Biochemist: How does a small binder cover a greasy patch of leucines and aromatic rings while also satisfying the acidic side chains and exposed loop backbone around it? That is the problem at this site on an HTH cro/C1-type domain-containing protein from Cyanophyceae.

The target sequence is MILFKYPLSGIDLLRALMDELSLKQKDLVPIFKTESIVSAILNGQRKFTVEHIEKLADFFHISPAAFFS

The starting minibinder, 82 residues long, is SPINQAKALIEMIKYMQEKSPDPRAVYRIAKWLYNSLEEMEEHGIDVKEVKKLKKQVKKLMKKAKKDIKKLEKKEKKKGKKQ

Predicted structure:
Amino acid sequence: MILFKYPLSGIDLLRALMDELSLKQKDLVPIFKTESIVSAILNGQRKFTVEHIEKLADFFHISPAAFFS
Amino acid sequence: SPINQAKALIEMIKYMQEKSPDPRAVYRIAKWLYNSLEEMEEHGIDVKEVKKLKKQVKKLMKKAKKDIKKLEKKEKKKGKKQ
């Protein structure tokens, strides 16, 4: 169980959604272009762009505000 | 706000229940959110609103359980050959 530390950062929310929905990094390639970029974002080495957040919000059908903690 | 983030997640779960063929995934994410709301309540964070949201998530979990049972019956009937 993930400890609730609200508001979750955008990366923490993405990790939680991937875990619970059984998504792999490859499933995010249409959003982030490559698995290498997905990995860098999840490791905190790259930040979400506004374009990334818009695509994530569409993908999950969730308000983009959820990713802008 | 943590309340606004939880509300966004509830709307996402509702959408998933309408569109997703995978009620087990819906149940997992709803259960995760329910547990997160319990943690907020235990720490005294927005207790009155958290209680309202917990009721909504519980209903989503019950629907997901019902959908899982329907899927299990379909799988059992398809795989069952006497």

Structural biologist: All the structures and outcomes here come from computational predictions of the interface, not from measurement. Each step mutates the parent, meaning the best binder so far.

Biochemist: Start with Pro2→Ile, Ile29→Asn and Asn35→Trp. Pro2, in helix 1, touches target Tyr6. In helix 2, Ile29 lies against target Leu17, Glu20 and Leu21, while Asn35 has no steady partner.

Structural biologist: The combination is predicted to diminish binding sharply, and no reliable bound arrangement emerges. A polar amide probably suits those leucines poorly, but any of the mutations could contribute.

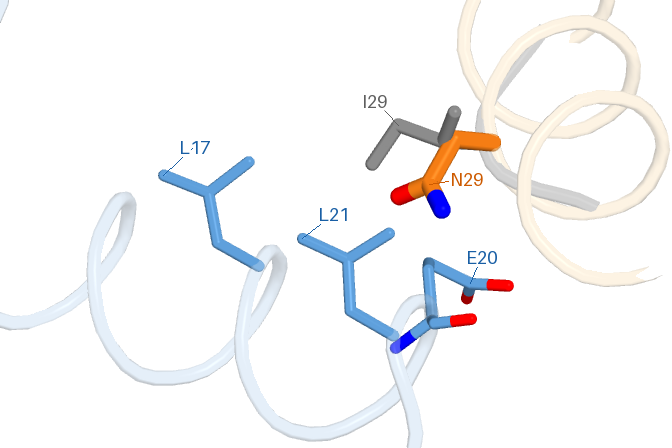
Ile29→Asn is overlaid on the parent's pose, with the old side chain gray, the new one orange, and target Leu17, Glu20 and Leu21 blue. Each close-up shows one of several predicted models, with close polar atoms joined by dashes; the discussion ignores those that don't recur across predictions.

Biochemist: What about Ala6→Phe and Met16→Asn in helix 1, with Asn35→Asp? Only Met16 has a steady contact, with target Leu21.

Structural biologist: That is a poorer predicted binder, and its placement is uncertain. Losing methionine's nonpolar contact may matter, though this step doesn't isolate it.

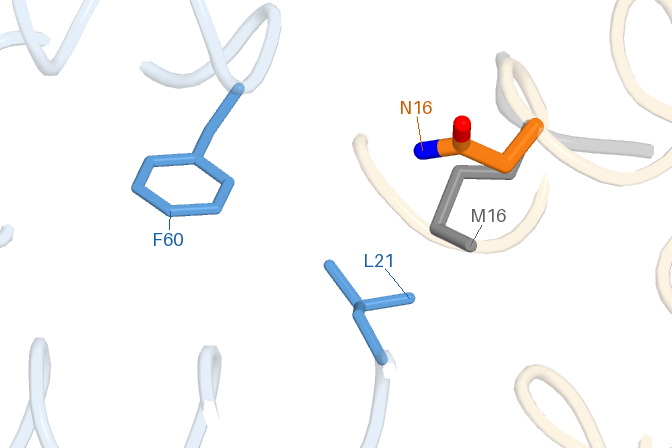
Met16→Asn is shown with target Leu21 and Phe60.

Biochemist: Next come Gln5→Arg, Ile29→Leu and Glu39→Met. Gln5, in helix 1, touches target Leu8 and hydrogen-bonds to the target backbone at Leu8 and Ala66. Ile29 meets target Leu17, Glu20 and Leu21, and Glu39, in helix 2, meets target Leu3.

Structural biologist: Together they are predicted to boost binding greatly, and this becomes the parent. The binder shifts. Arg5 keeps those hydrogen bonds, adds one to the backbone of target Phe68, and lies along target Leu8, Ser9, Gly10, Leu13 and Ala66. Leu29 touches target Leu17 and Glu20, and Met39 meets target Pro7. Binder Arg28 gains a salt bridge to target Glu20, though some packing elsewhere is lost. Arginine's reach and many hydrogen-bond donors plausibly suit the backbone carbonyls around position 5, but the credit belongs to the set.

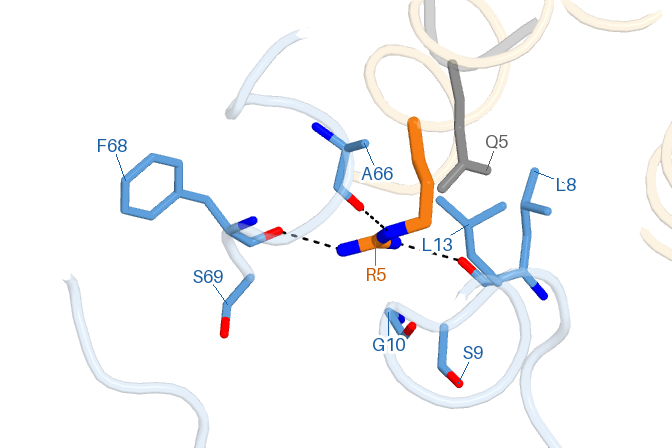
Gln5→Arg is shown among target Leu8, Ser9, Gly10, Leu13, Ala66 and Phe68.

Biochemist: Binder Met16 now only grazes target Leu21. What does Met16→Tyr do?

Structural biologist: It is predicted to be very harmful. Tyrosine also just grazes that leucine, while binder Met12 loses contact with target Phe60. The rigid ring may disturb neighboring packing, although the contacts change little for so large an effect.

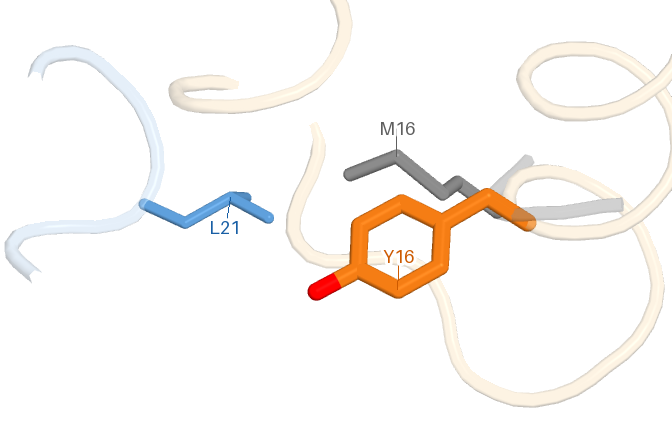
Met16→Tyr appears beside target Leu21.

Biochemist: Take Ala8→Phe and Tyr15→Thr in helix 1, with Arg28→Tyr in helix 2. Ala8 touches target Ile62 and Ala66, and Tyr15 rests on target His61. Arg28 holds target Glu20 by its salt bridge and a hydrogen bond to the backbone.

Structural biologist: This is a much poorer predicted binder. It settles differently, with Phe8 on target Ala65, Thr15 lacking a steady partner, and Arg5 losing some packing. Tyr28 touches target Glu20 and Leu21 without the polar bonds. Crowding at position 8, a lost ring and a lost charge are all plausible causes.

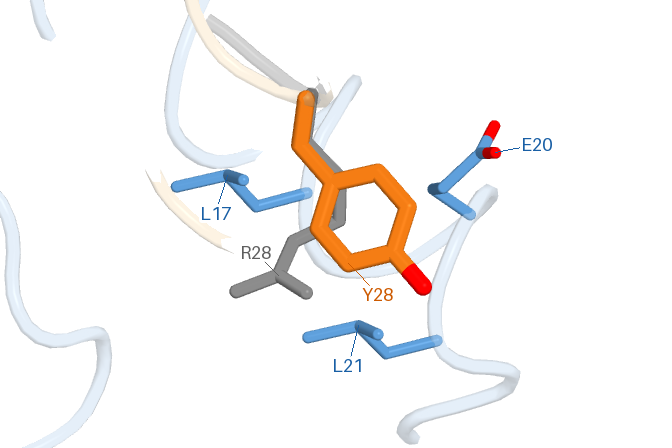
Arg28→Tyr is shown with target Leu17, Glu20 and Leu21, with the parent overlaid on the new pose.

Biochemist: And Pro2→Tyr, Tyr15→Arg and Ile45→Asn? Pro2 brushes target Tyr6, Pro7 and Leu8, Tyr15 meets target His61, and Ile45, in a loop, touches target Phe4 and Tyr6.

Structural biologist: They are predicted to diminish binding severely, leaving no trustworthy picture of the complex. More polar side chains at 15 and 45 might pack less well against the target's rings, but their effects can't be separated from the loss of proline.

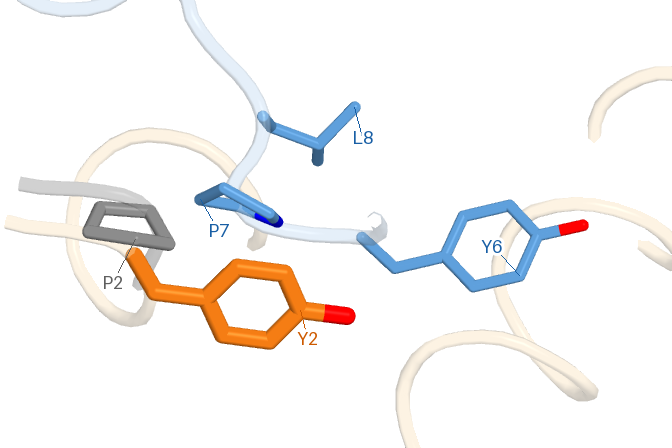
Pro2→Tyr appears with target Tyr6, Pro7 and Leu8.

Biochemist: How about Ala8→Val, Leu29→Gln and Ile45→Asp? Their present partners on the target are, respectively, Ile62 and Ala66, Leu17 and Glu20, and Phe4 and Tyr6.

Structural biologist: The result is a far poorer predicted binder that can't be placed with confidence. Burying an amide or a charge against hydrophobic groups costs favorable interactions with water, which may be the trouble. Valine is also less comfortable in a helix than alanine.

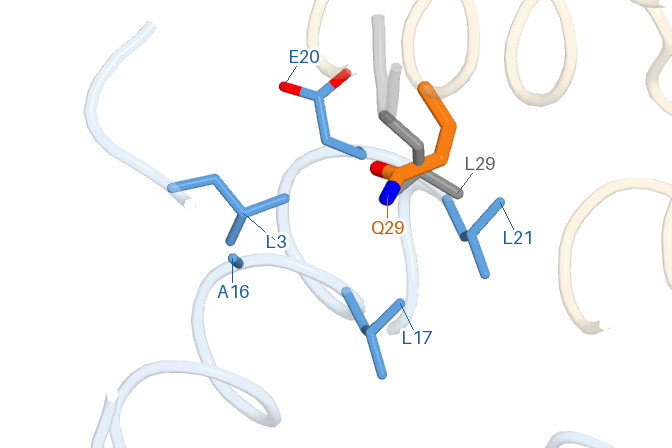
Leu29→Gln is shown near target Ala16, Leu17, Glu20 and Leu21.

Biochemist: Binder Trp32, in helix 2, spans target Leu8, Asp12, Leu13 and Ala16. What happens with Trp32→Ile?

Structural biologist: That mutation alone is predicted to be highly harmful, and the new contacts are unresolved. Being hydrophobic seems insufficient here: isoleucine probably can't cover the surface that the broad indole ring does.

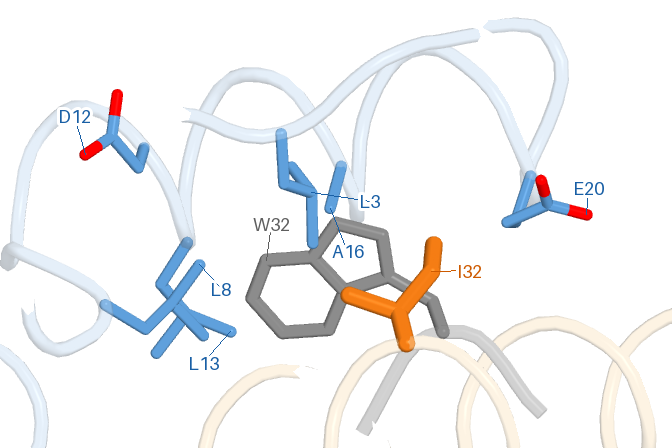
Trp32→Ile is shown among target Leu8, Asp12, Leu13 and Ala16.

Biochemist: And Lys54→Met, in helix 3, where lysine makes no lasting contact with the target?

Structural biologist: It is predicted to be harmless but brings no clear gain, so the parent stays. Methionine finds no steady partner either, presumably because the position lies outside the interface.

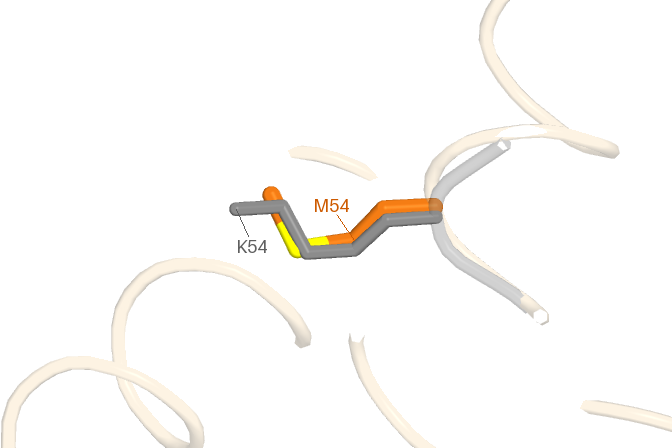
Lys54→Met is shown with no target residue near enough to draw.

Biochemist: What about Pro2→Ile by itself, given proline's light touch on target Tyr6, Pro7 and Leu8?

Structural biologist: It is predicted to diminish binding greatly. Isoleucine does rest against target Tyr6 and Leu8, so the contacts don't explain the loss. Proline may help define the start of helix 1, which would also fit both earlier steps that replace it.

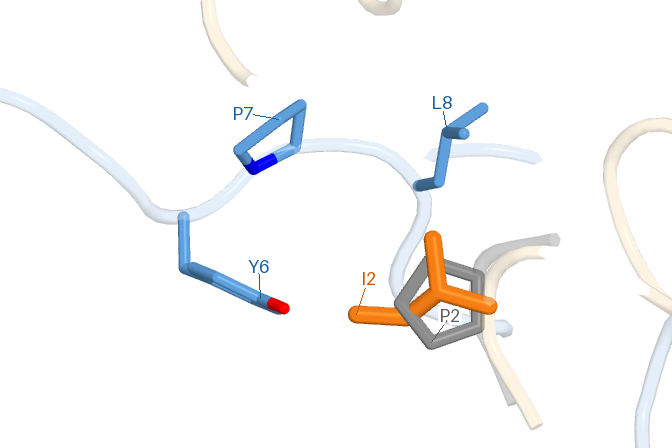
Pro2→Ile appears beside target Tyr6, Pro7 and Leu8.

Biochemist: Then there is Ile45→Pro, at the loop position touching target Phe4 and Tyr6.

Structural biologist: Predicted binding is about unchanged, and the mutation isn't kept. Pro45 retains target Tyr6, while binder Met40 picks up target Tyr6 and Leu8, perhaps offsetting the loss of target Phe4. Unlike asparagine or aspartate, proline keeps this position nonpolar.

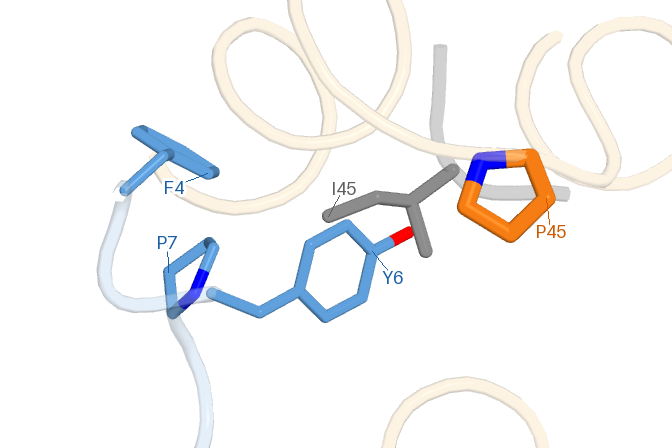
Ile45→Pro is shown with target Phe4, Tyr6 and Pro7.

Biochemist: Consider Arg5→Glu, Leu9→Trp and Tyr15→Phe, all in helix 1. Arg5 bonds to the target backbone, Leu9 touches target Leu13, and Tyr15 meets target His61.

Structural biologist: This set is predicted to be very harmful, with no dependable binding geometry. Glutamate's carboxylate can't donate hydrogen bonds to carbonyls, and tryptophan may overfill the leucine's space. Either could account for it, and the role of the missing hydroxyl is unknown.

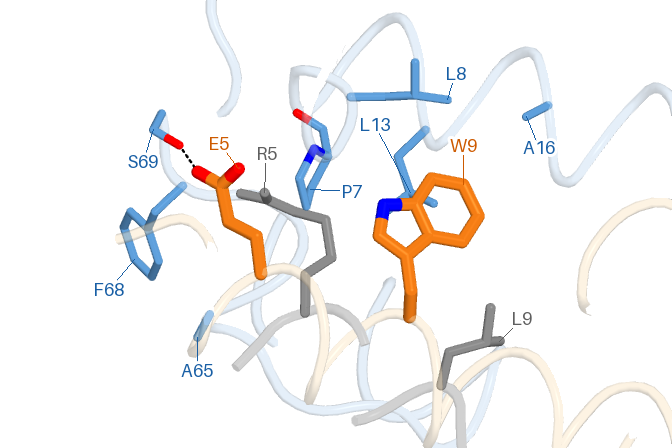
Arg5→Glu and Leu9→Trp appear with target residues including Leu8, Leu13, Ala16 and Phe68.

Biochemist: What of Met12→Val, Met39→Phe and His43→Leu? Met12 reaches from helix 1 to target Leu17, Phe60 and Ile62. In helix 2, Met39 touches target Pro7, and His43 touches target Phe4.

Structural biologist: They make a much poorer predicted binder, whose position on the target is unclear. Short, branched valine may fail to reach into that hydrophobic cluster, though the other mutations could matter as much.

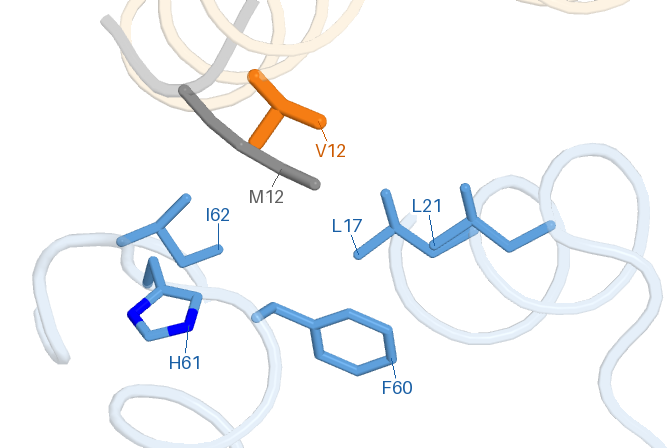
Met12→Val is shown near target Leu17, Phe60 and Ile62.

Biochemist: And Met16→Asp, Trp32→Leu and Met40→Ile? Met16 skims target Leu21, Trp32 covers the patch around target Leu13, and Met40, in helix 2, touches target Pro7.

Structural biologist: Binding is predicted to diminish steeply, and no convincing complex results. Losing the indole is a reasonable suspect, given Trp32→Ile, but placing a charge near target Leu21 could also be costly.

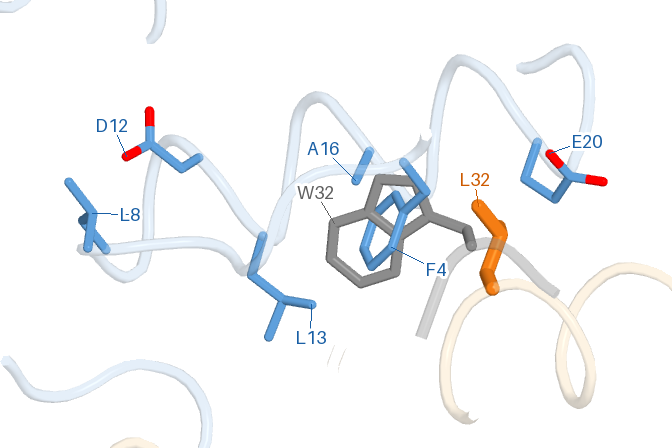
Trp32→Leu appears among target Leu8, Asp12, Leu13 and Ala16.

Biochemist: How does Ile13→Leu fare? Ile13 sits in helix 1 without a steady target contact.

Structural biologist: It is predicted to be helpful, and this becomes the parent. The new leucine has no steady target contact either, but binder Leu29 gains target Ala16, while binder Met12 loses target Phe60. The benefit seems indirect, perhaps through leucine's greater preference for helices or through packing within the binder. It also suggests that losing target Phe60 can't by itself explain Met16→Tyr.

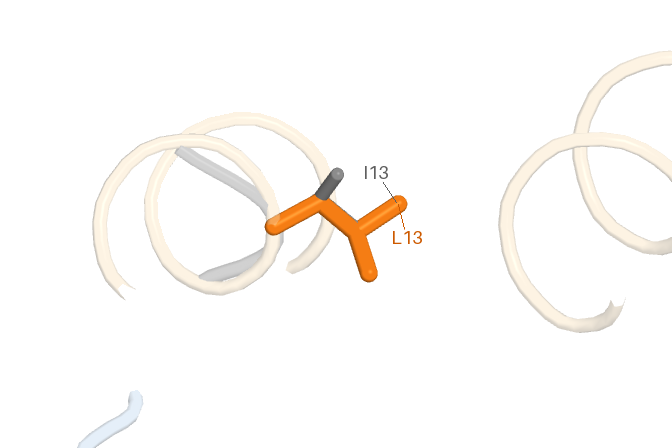
Ile13→Leu is shown with no target residue near enough to draw.

Biochemist: What about Arg28→Ser, where arginine has both the salt bridge and the backbone hydrogen bond to target Glu20?

Structural biologist: That is predicted to be strongly harmful, so arginine stays. Serine still touches target Glu20 and hydrogen-bonds to it, but the salt bridge is gone. Tyrosine loses it too, suggesting that a long, positively charged side chain matters here.

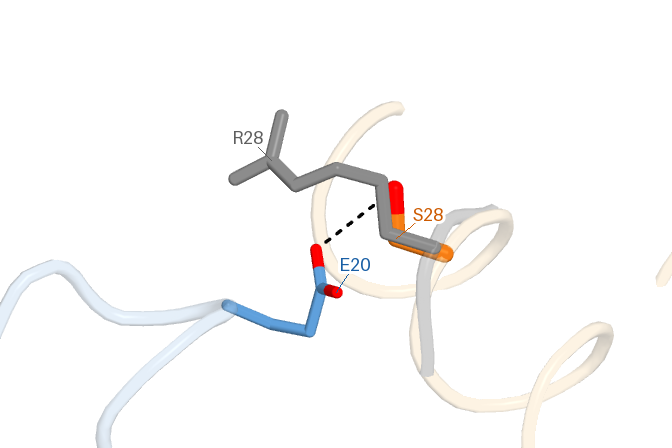
Arg28→Ser appears beside target Glu20.

Biochemist: Which design comes out best overall?

Structural biologist: The one carrying Gln5→Arg, Ile13→Leu, Ile29→Leu and Glu39→Met. It is a far better predicted binder than the start, with a confidently modelled interface.

Its sequence is SPINRAKALIEMLKYMQEKSPDPRAVYRLAKWLYNSLEMMEEHGIDVKEVKKLKKQVKKLMKKAKKDIKKLEKKEKKKGKKQ

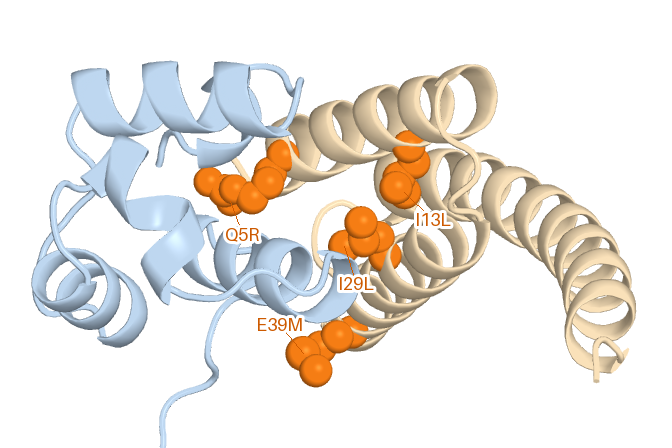
The whole final complex shows the target in pale blue and the binder in pale orange, with side chains that differ from the start as orange spheres.

Biochemist: So what does this target want from a binder?

Structural biologist: The predictions favor a hydrophobic face on helices 1 and 2, with arginines serving the polar groups. Binder Arg5 bonds to the target backbone at Leu8, Ala66 and Phe68, and binder Arg28 pairs with target Glu20. Between them, the binder offers a broad ring at Trp32, a small side chain at Ala8, and nonpolar chains at Leu9, Met12 and Leu29, together covering target Leu8, Leu13, Leu17 and Ile62. Binder Tyr15 rests on target His61, while binder Met39, Met40, His43 and Ile45 cover the target loop from Phe4 to Leu8.

Single mutations give the clearest support for binder Pro2, Leu13, Arg28 and Trp32, and for methionine over tyrosine at 16, so even positions with little or no contact deserve care. The predictions argue against shrinking Trp32 or removing the charge at 28. More tentatively, because those mutations come in groups, they disfavor an acid at 5, extra bulk at 8 or 9, and amides or acids at 16, 29 or 45.